# A minibinder against a Bacteroidota nitrite reductase

The binder covered a patch of the NO-forming nitrite reductase from Bacteroidota made up mainly of one helix and the loop after it. The helix presented charged side chains at one end and threonine, leucine and phenylalanine toward the other. The glycine-rich loop offered exposed backbone and another phenylalanine.

Target sequence: MKQPLITSFCFLAMFSCQPKAEKESIANGKEVYITNCISCHQPDGQGIEGIYPSLLKSDDITRSQTERTVTLIQFGSGFEGGMKPIMLTDKEITDVINYIQNTWQNKAPFLTKTELKQF

Starting binder sequence: MEEEELIIRAIAEAFKNGRYLFIYRFLYELKALARKREDREFARRIGRRLLREIDRGNFDIPEFDRIDIKAFIEEIIRIAQ

The predicted pose of the binder on its target:
Amino acid sequence: MKQPLITSFCFLAMFSCQPKAEKESIANGKEVYITNCISCHQPDGQGIEGIYPSLLKSDDITRSQTERTVTLIQFGSGFEGGMKPIMLTDKEITDVINYIQNTWQNKAPFLTKTELKQF
Amino acid sequence: MEEEELIIRAIAEAFKNGRYLFIYRFLYELKALARKREDREFARRIGRRLLREIDRGNFDIPEFDRIDIKAFIEEIIRIAQ
Repeated sequence: MKQPLITSFCFLAMFSCQPKAEKESIANGKEVYITNCISCHQPDGQGIEGIYPSLLKSDDITRSQTERTVTLIQFGSGFEGGMKPIMLTDKEITDVINYIQNTWQNKAPFLTKTELKQF
Repeated sequence: MEEEELIIRAIAEAFKNGRYLFIYRFLYELKALARKREDREFARRIGRRLLREIDRGNFDIPEFDRIDIKAFIEEIIRIAQ
């Protein structure tokens, strides 16, 4: 009797509080990051001092900051020597944002493709 | 002058509300005007005015975003020479 209760408790404790869709988005976003972002921003997101900016934020990431990141991916920085636009689908943008904004020390609300289209 | 003031108010409101897609689309349109002989003076005038408003602290822009946005506007002004 005690062994079944302990086993059931371990099963419940192993369940993630994070929905399956969010975990899939973050995992897909990592692949997009490796393909499109890692050469500049590095595996740890810290970039290269004086050359490529860090993606790490010490505070919670706001909706406006997320919109700016989406804008930089879609359009680039707009000046010579800045970030260039990256040709990604809406799904790829959504997924890479969720990876970047919830990896390392970063924390942000999960972005949906529907919310991306409302920007 | 009326047109310029309307543009500045629209941009100020966009910054206040975090409408970065609108801001960047506007800057790209201004950049396109900077490349056209007949539109250069207008693009340069608007670009210089935007820099002045940024430097006066009249737009609600976080520090890091301000650096990149100023660099974009400076590029527009350079092209409009």

The 81-residue binder faced this patch with its second and fourth helices. Each variant was made from, and compared with, the working design, meaning the best one up to that point. All structures and binding outcomes here were computational estimates, and none was measured.

## Helices 2 and 4 across the patch

The first variant combined Leu21 to Ala, Tyr24 to Phe, Phe64 to Ile and Asp65 to Phe, and its predicted affinity was far lower. On helix 2, Leu21 had rested against the target's Thr71, Phe75 and Phe119, and Tyr24 against its Thr71 and Leu72. On helix 4, Phe64 had touched target Pro53 and Arg68, and Asp65 had formed a salt bridge with that arginine. The variant could not be placed reliably, and no single mutation could be blamed.

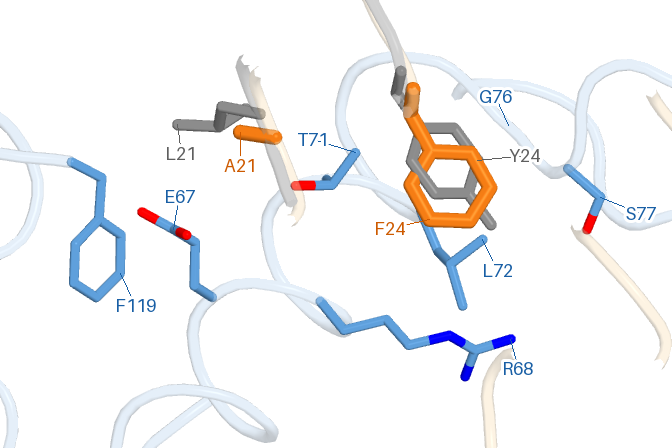
Tyr24 to Phe and Leu21 to Ala overlaid on the earlier pose, with old side chains gray, new ones orange and target residues, including Thr71, Leu72 and Phe119, blue. Dashes in these pictures mark polar contacts in a single prediction; a bond that most other predictions lack is treated as absent in the text.

Arg25 to Lys, Tyr28 to Asn, Ala71 to Leu and Glu75 to Asp together lowered predicted affinity. Tyr28 had hydrogen bonded to the backbone of target Phe75 and Gly78, Arg25 had grazed the same Phe75, and Ala71 and Glu75 had lain against target Phe79. No dependable pose emerged to show which change mattered.

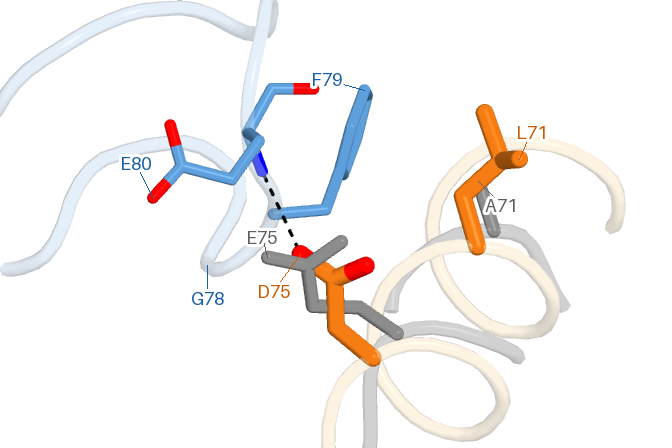
Glu75 to Asp and Ala71 to Leu beside target Gly78, Phe79 and Glu80.

With Tyr24 to Leu alone, predicted affinity fell sharply. The tyrosine had covered target Thr71 and Leu72, and without it the binding mode became uncertain. Leucine is hydrophobic but shorter and branched, so hydrophobicity alone seemed insufficient here.

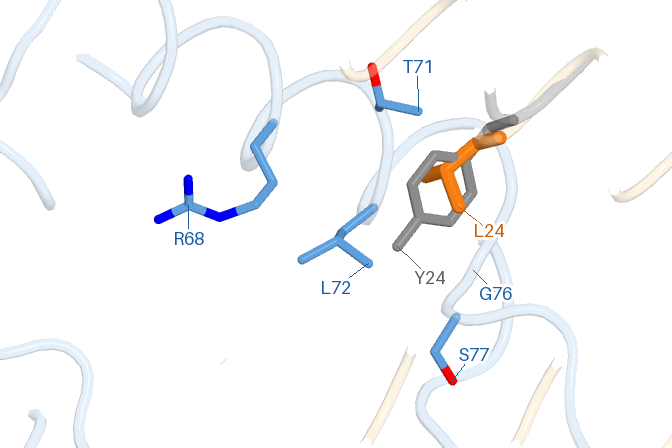
Tyr24 to Leu near target Thr71, Leu72 and Ser77.

Leu21 to Met gave a far higher predicted affinity, and this variant became the working design. Methionine kept the contacts with target Thr71, Phe75 and Phe119, added packing against Glu67, and made backbone hydrogen bonds with Glu67 and Thr71. Its flexible, unbranched side chain may have let helix 2 settle more snugly. The gain came even though binder Phe64 lost touch with target Arg68.

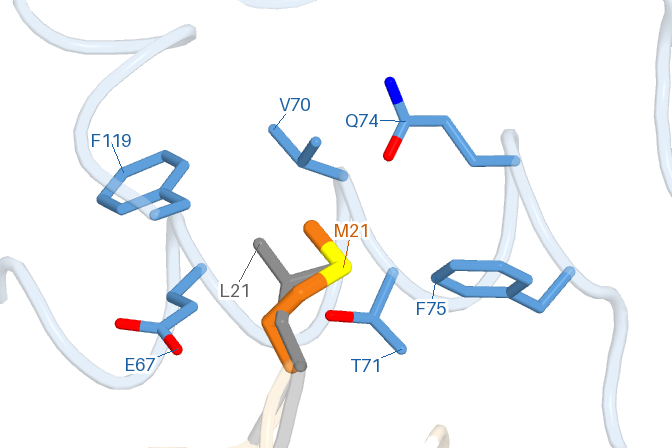
Leu21 to Met among target Glu67, Thr71, Phe75 and Phe119.

## The binder's tail and the helix 2 tyrosines

Gln81 to Ser left predicted affinity about the same. Neither residue, at the binder's C terminus, made steady contact with the target, and the mutation was not kept.

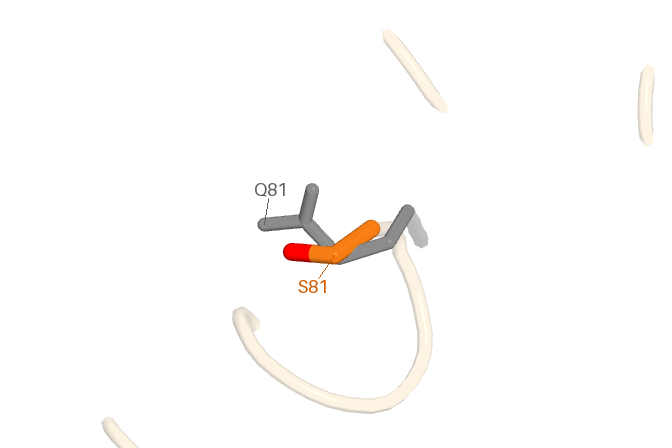
Gln81 to Ser, with no target residue near enough to draw.

Predicted affinity was much lower for Tyr20 to Arg. The tyrosine had lain across target Ser64, Glu67 and Arg68, with a backbone hydrogen bond to Glu67. The variant had no trustworthy pose, but losing a flat ring and bringing a positive charge near target Arg68 were both plausible costs.

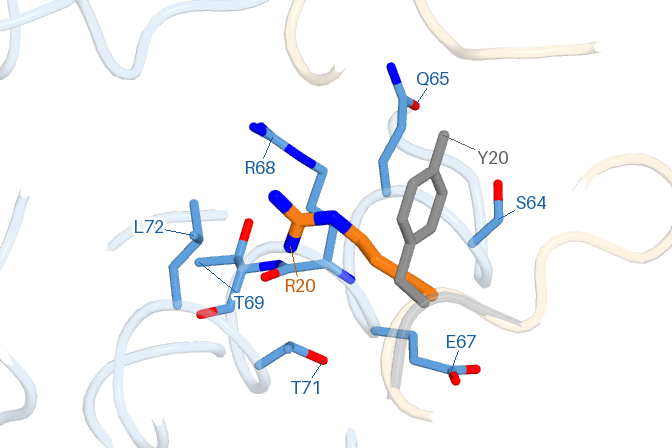
Tyr20 to Arg overlaid on the earlier pose, by target Ser64, Glu67 and Arg68.

Tyr24 to Gln also brought predicted affinity far down. In the working design the ring touched target Thr71, Leu72 and Ser77, whereas the glutamine variant could not be positioned with confidence. A flexible polar amide apparently could not replace that broad packing surface.

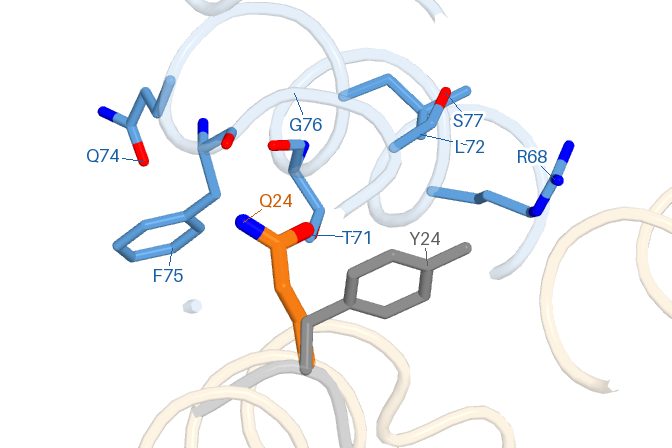
Tyr24 to Gln overlaid on the earlier pose, facing target Thr71, Leu72 and Ser77.

## Helix 4 and the target loops

For Glu75 to Tyr, predicted affinity was far lower. The glutamate had packed against target Phe79 and hydrogen bonded to the backbone of Glu80, despite their like charges. Tyrosine touched both residues but lost the bond, while binder Tyr24 parted from target Ser77 and binder Phe64 from target Pro53. The bulky ring may have shifted the binder enough to outweigh any relief of charge repulsion.

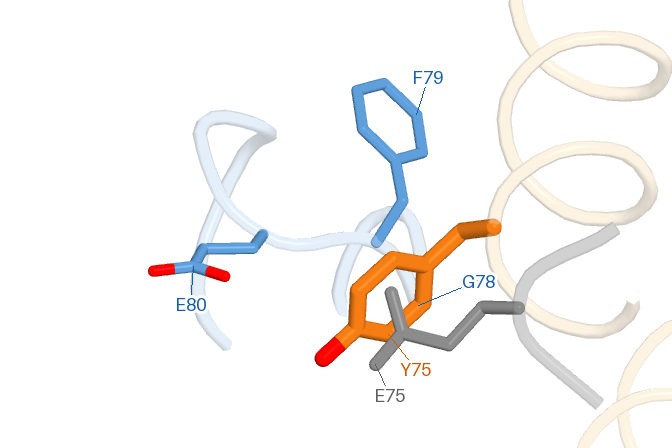
Glu75 to Tyr next to target Phe79 and Glu80.

Phe64 to Ile made little difference to predicted affinity and was not carried forward. Phenylalanine had reached target Pro53, while isoleucine made no lasting contact, suggesting that this touch alone contributed little.

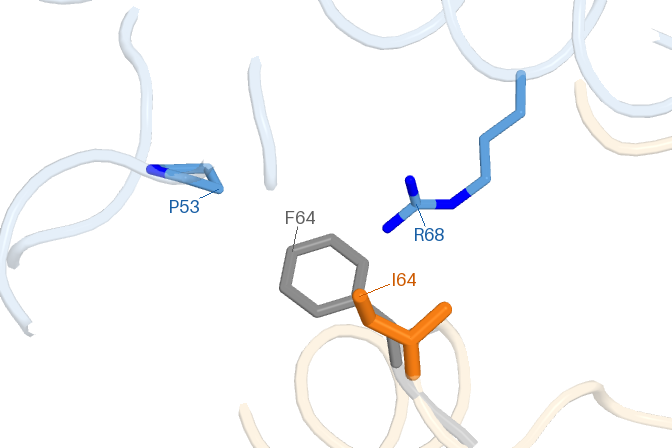
Phe64 to Ile with target Pro53 and Arg68.

A variant carrying Tyr20 to Thr, Arg25 to Val, Asp68 to Met and Glu75 to Ile had a much lower predicted affinity. Binder Asp68 had touched target Phe79 and formed a salt bridge with target Arg68, which uncharged methionine cannot do. The Tyr20 ring, the Glu75 carboxylate and the Arg25 side chain that lay on target Phe75 were also replaced. No reliable complex was predicted, and the effects could not be separated.

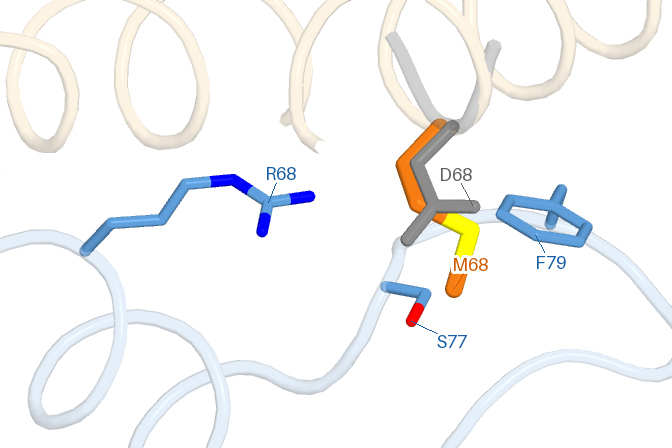
Asp68 to Met overlaid on the earlier pose, near target Arg68, Ser77 and Phe79.

## Along the target helix

Met21 to Phe, Tyr28 to Asn, Phe72 to Met and Glu75 to Asp sent predicted affinity far lower. A rigid ring may have fitted poorly where methionine had nestled among target Thr71, Phe75 and Phe119. However, the other mutations all altered residues facing the target loop, including binder Phe72 over Ser77 and Gly78, and the new pose was too uncertain to interpret.

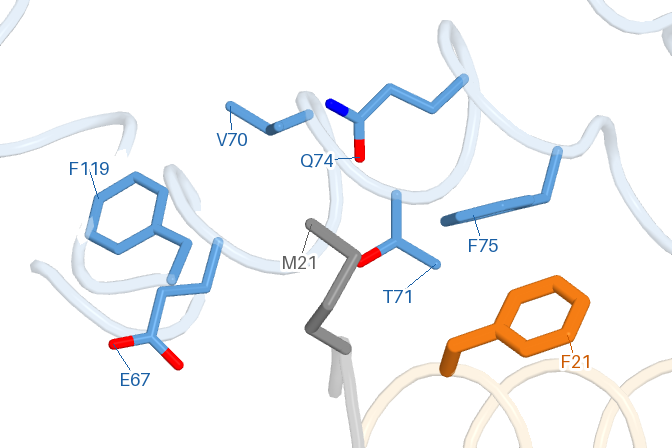
Met21 to Phe among target Glu67, Thr71, Phe75 and Phe119.

Predicted affinity dropped steeply with Tyr24 to His. The smaller ring still met target Thr71 but no longer reached Leu72 or Ser77, and binder Arg25 came away from target Phe75. Together with the leucine and glutamine results, this suggested that the site needed tyrosine's size and reach.

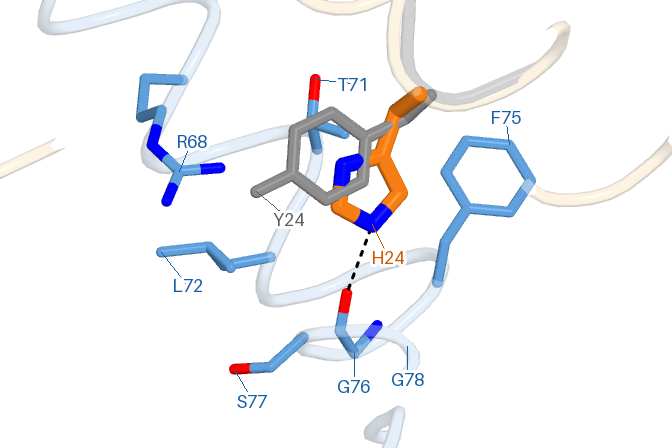
Tyr24 to His beside target Thr71, Leu72, Phe75 and Ser77.

Combining Gly18 to Lys, Met21 to Tyr, Tyr28 to Ser and Phe72 to Ser gave a far lower predicted affinity. Gly18, in a binder loop, had only brushed target Ser64 and Glu67. Position 21 again received a large ring, and two aromatics lying on target Gly78 shrank to serine. Crowding and lost packing were both possible, but there was no credible pose to check.

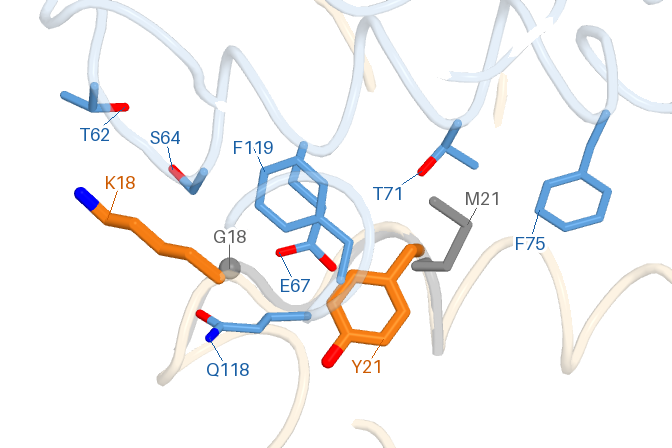
Met21 to Tyr and Gly18 to Lys overlaid on the earlier pose, near target Ser64, Glu67, Thr71 and Phe119.

After Asp65 to Glu, predicted affinity was essentially unchanged, and the working design kept aspartate. The longer acid still leaned on target Arg68 but lost the salt bridge. That bridge may have been dispensable because binder Asp68 also paired with the arginine.

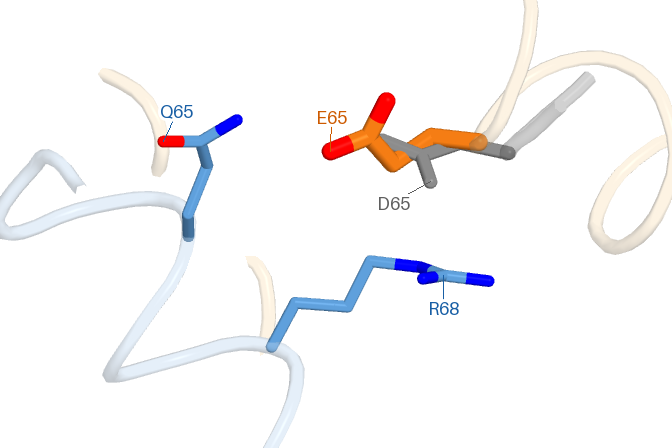
Asp65 to Glu with target Gln65 and Arg68.

## Around the target's phenylalanines

Ile7 to Ala, Tyr28 to Asn, Phe64 to Tyr and Ala71 to Leu raised predicted affinity, and all four entered the working design. Tyr64 touched target Arg68 as well as Pro53, and Leu71 offered target Phe79 a larger hydrophobic side chain. Asn28 gave up the tyrosine's hydrogen bonds and only skimmed target Phe75, while position 7, on helix 1, stayed out of contact. Binder Arg19 also came near the like-charged target Arg63. Better helix 4 packing was a plausible cause, but no mutation was isolated, and Asn28 and Leu71 had appeared together in an earlier variant that fared worse.

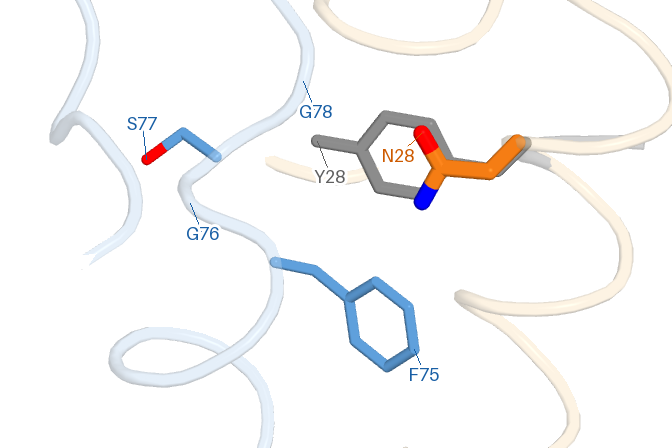
Tyr28 to Asn beside target Phe75, Gly76, Ser77 and Gly78.

Met21 to Val left predicted affinity much lower. Valine preserved the backbone hydrogen bonds and the contacts with target Glu67, Phe75 and Phe119, but stopped packing against Thr71. Binder Tyr24 also lost target Leu72. The backbone bonds therefore seemed insufficient without methionine's long side chain.

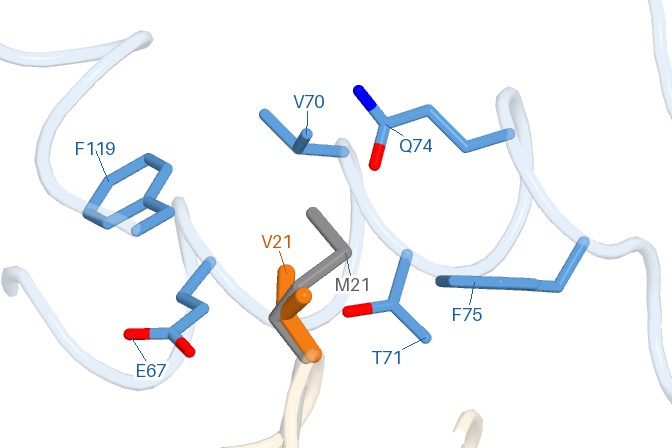
Met21 to Val among target Glu67, Thr71, Phe75 and Phe119.

Predicted affinity held roughly level with Phe22 to Leu, Asn28 to His, Lys36 to Thr and Arg66 to Val, and none was kept. His28 packed against target Phe75 and hydrogen bonded to its backbone, and binder Arg19 was no longer close to target Arg63. Position 22 still only grazed target Glu67, and positions 36 and 66 made no steady contact. The contacts did not explain why the apparent gains brought no benefit.

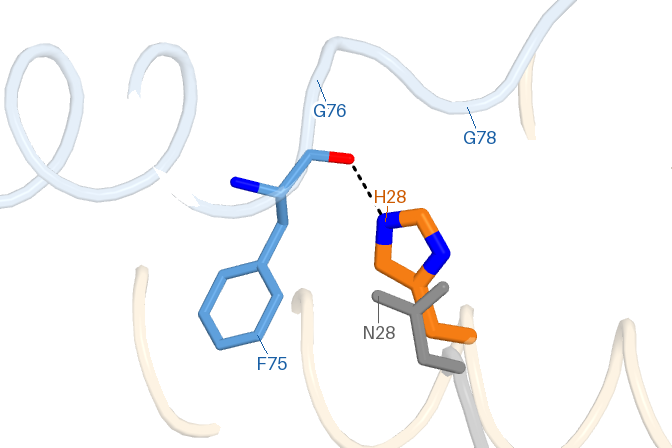
Asn28 to His near target Phe75, Gly76 and Gly78.

With Ala10 to Ile, Asn28 to Tyr, Asp39 to Gly and Phe72 to Leu, predicted affinity was far lower. Tyr28 bonded to the backbone of target Phe75, Gly76 and Gly78, and Leu72 retained the contact with Gly78. However, binder Met21 lost its backbone bond with target Thr71, and binder Tyr24 lost target Ser77. Positions 10 and 39 lay outside the interface but might have affected the fold, so the cause remained unresolved.

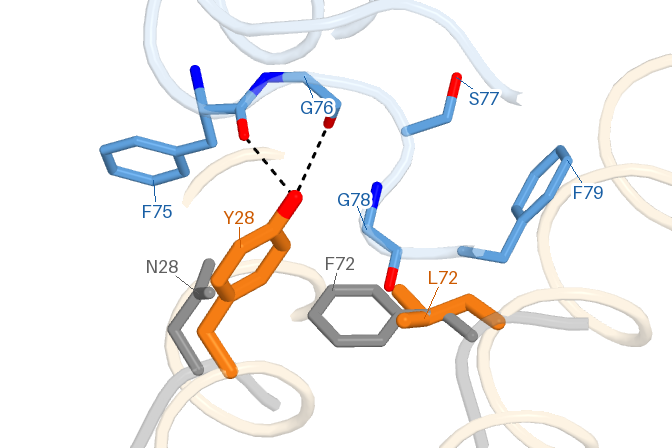
Asn28 to Tyr and Phe72 to Leu along target Phe75 through Phe79.

Glu75 to Asp produced no clear change in predicted affinity and was not adopted. Aspartate stayed against target Phe79, hydrogen bonded to the backbone of Glu80 and avoided the close approach of like charges. Either acid seemed to suit this position.

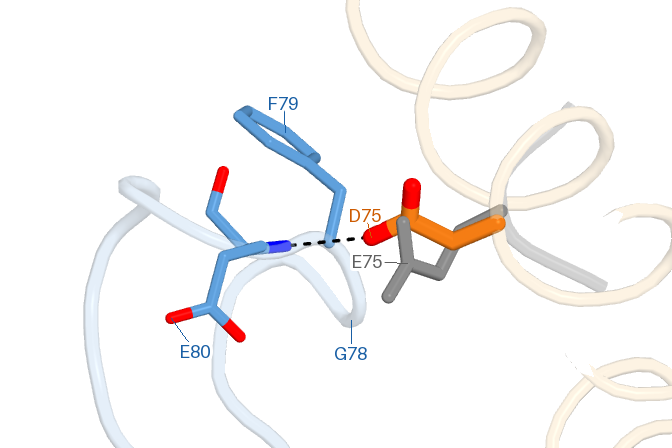
Glu75 to Asp beside target Gly78, Phe79 and Glu80.

## The whole interface

The best design carried Ile7 to Ala, Leu21 to Met, Tyr28 to Asn, Phe64 to Tyr and Ala71 to Leu. Its predicted affinity was far higher than the starting binder's, and its interface was modelled with confidence.

Final binder sequence: MEEEELAIRAIAEAFKNGRYMFIYRFLNELKALARKREDREFARRIGRRLLREIDRGNFDIPEYDRIDIKLFIEEIIRIAQ

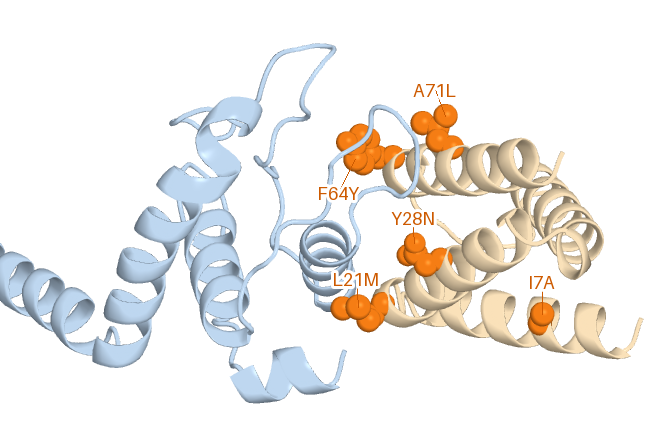
The final complex, with the target pale blue, the binder pale orange and side chains that differ from the start as orange spheres.

The predictions favored an interface anchored by binder positions 20, 21 and 24 on the target helix. At 21 they preferred long, flexible methionine, reaching target Glu67, Thr71, Phe75 and Phe119, over branched leucine or valine. Aromatics there fared poorly, though only in combinations. Tyrosine was favored at 20, across target Ser64, Glu67 and Arg68, and at 24, over target Thr71, Leu72 and Ser77.

On helix 4, the favored design set Asp65 and Asp68 against target Arg68 and an acid at 75 beside target Phe79. Binder Tyr64 and Leu71 were supported only as part of a group, and Asp68 and Phe72 were never changed alone. Hydrogen bonds from position 28 appeared optional. The predictions argued most clearly against arginine at 20, valine at 21, leucine, glutamine or histidine at 24, and bulky tyrosine at 75.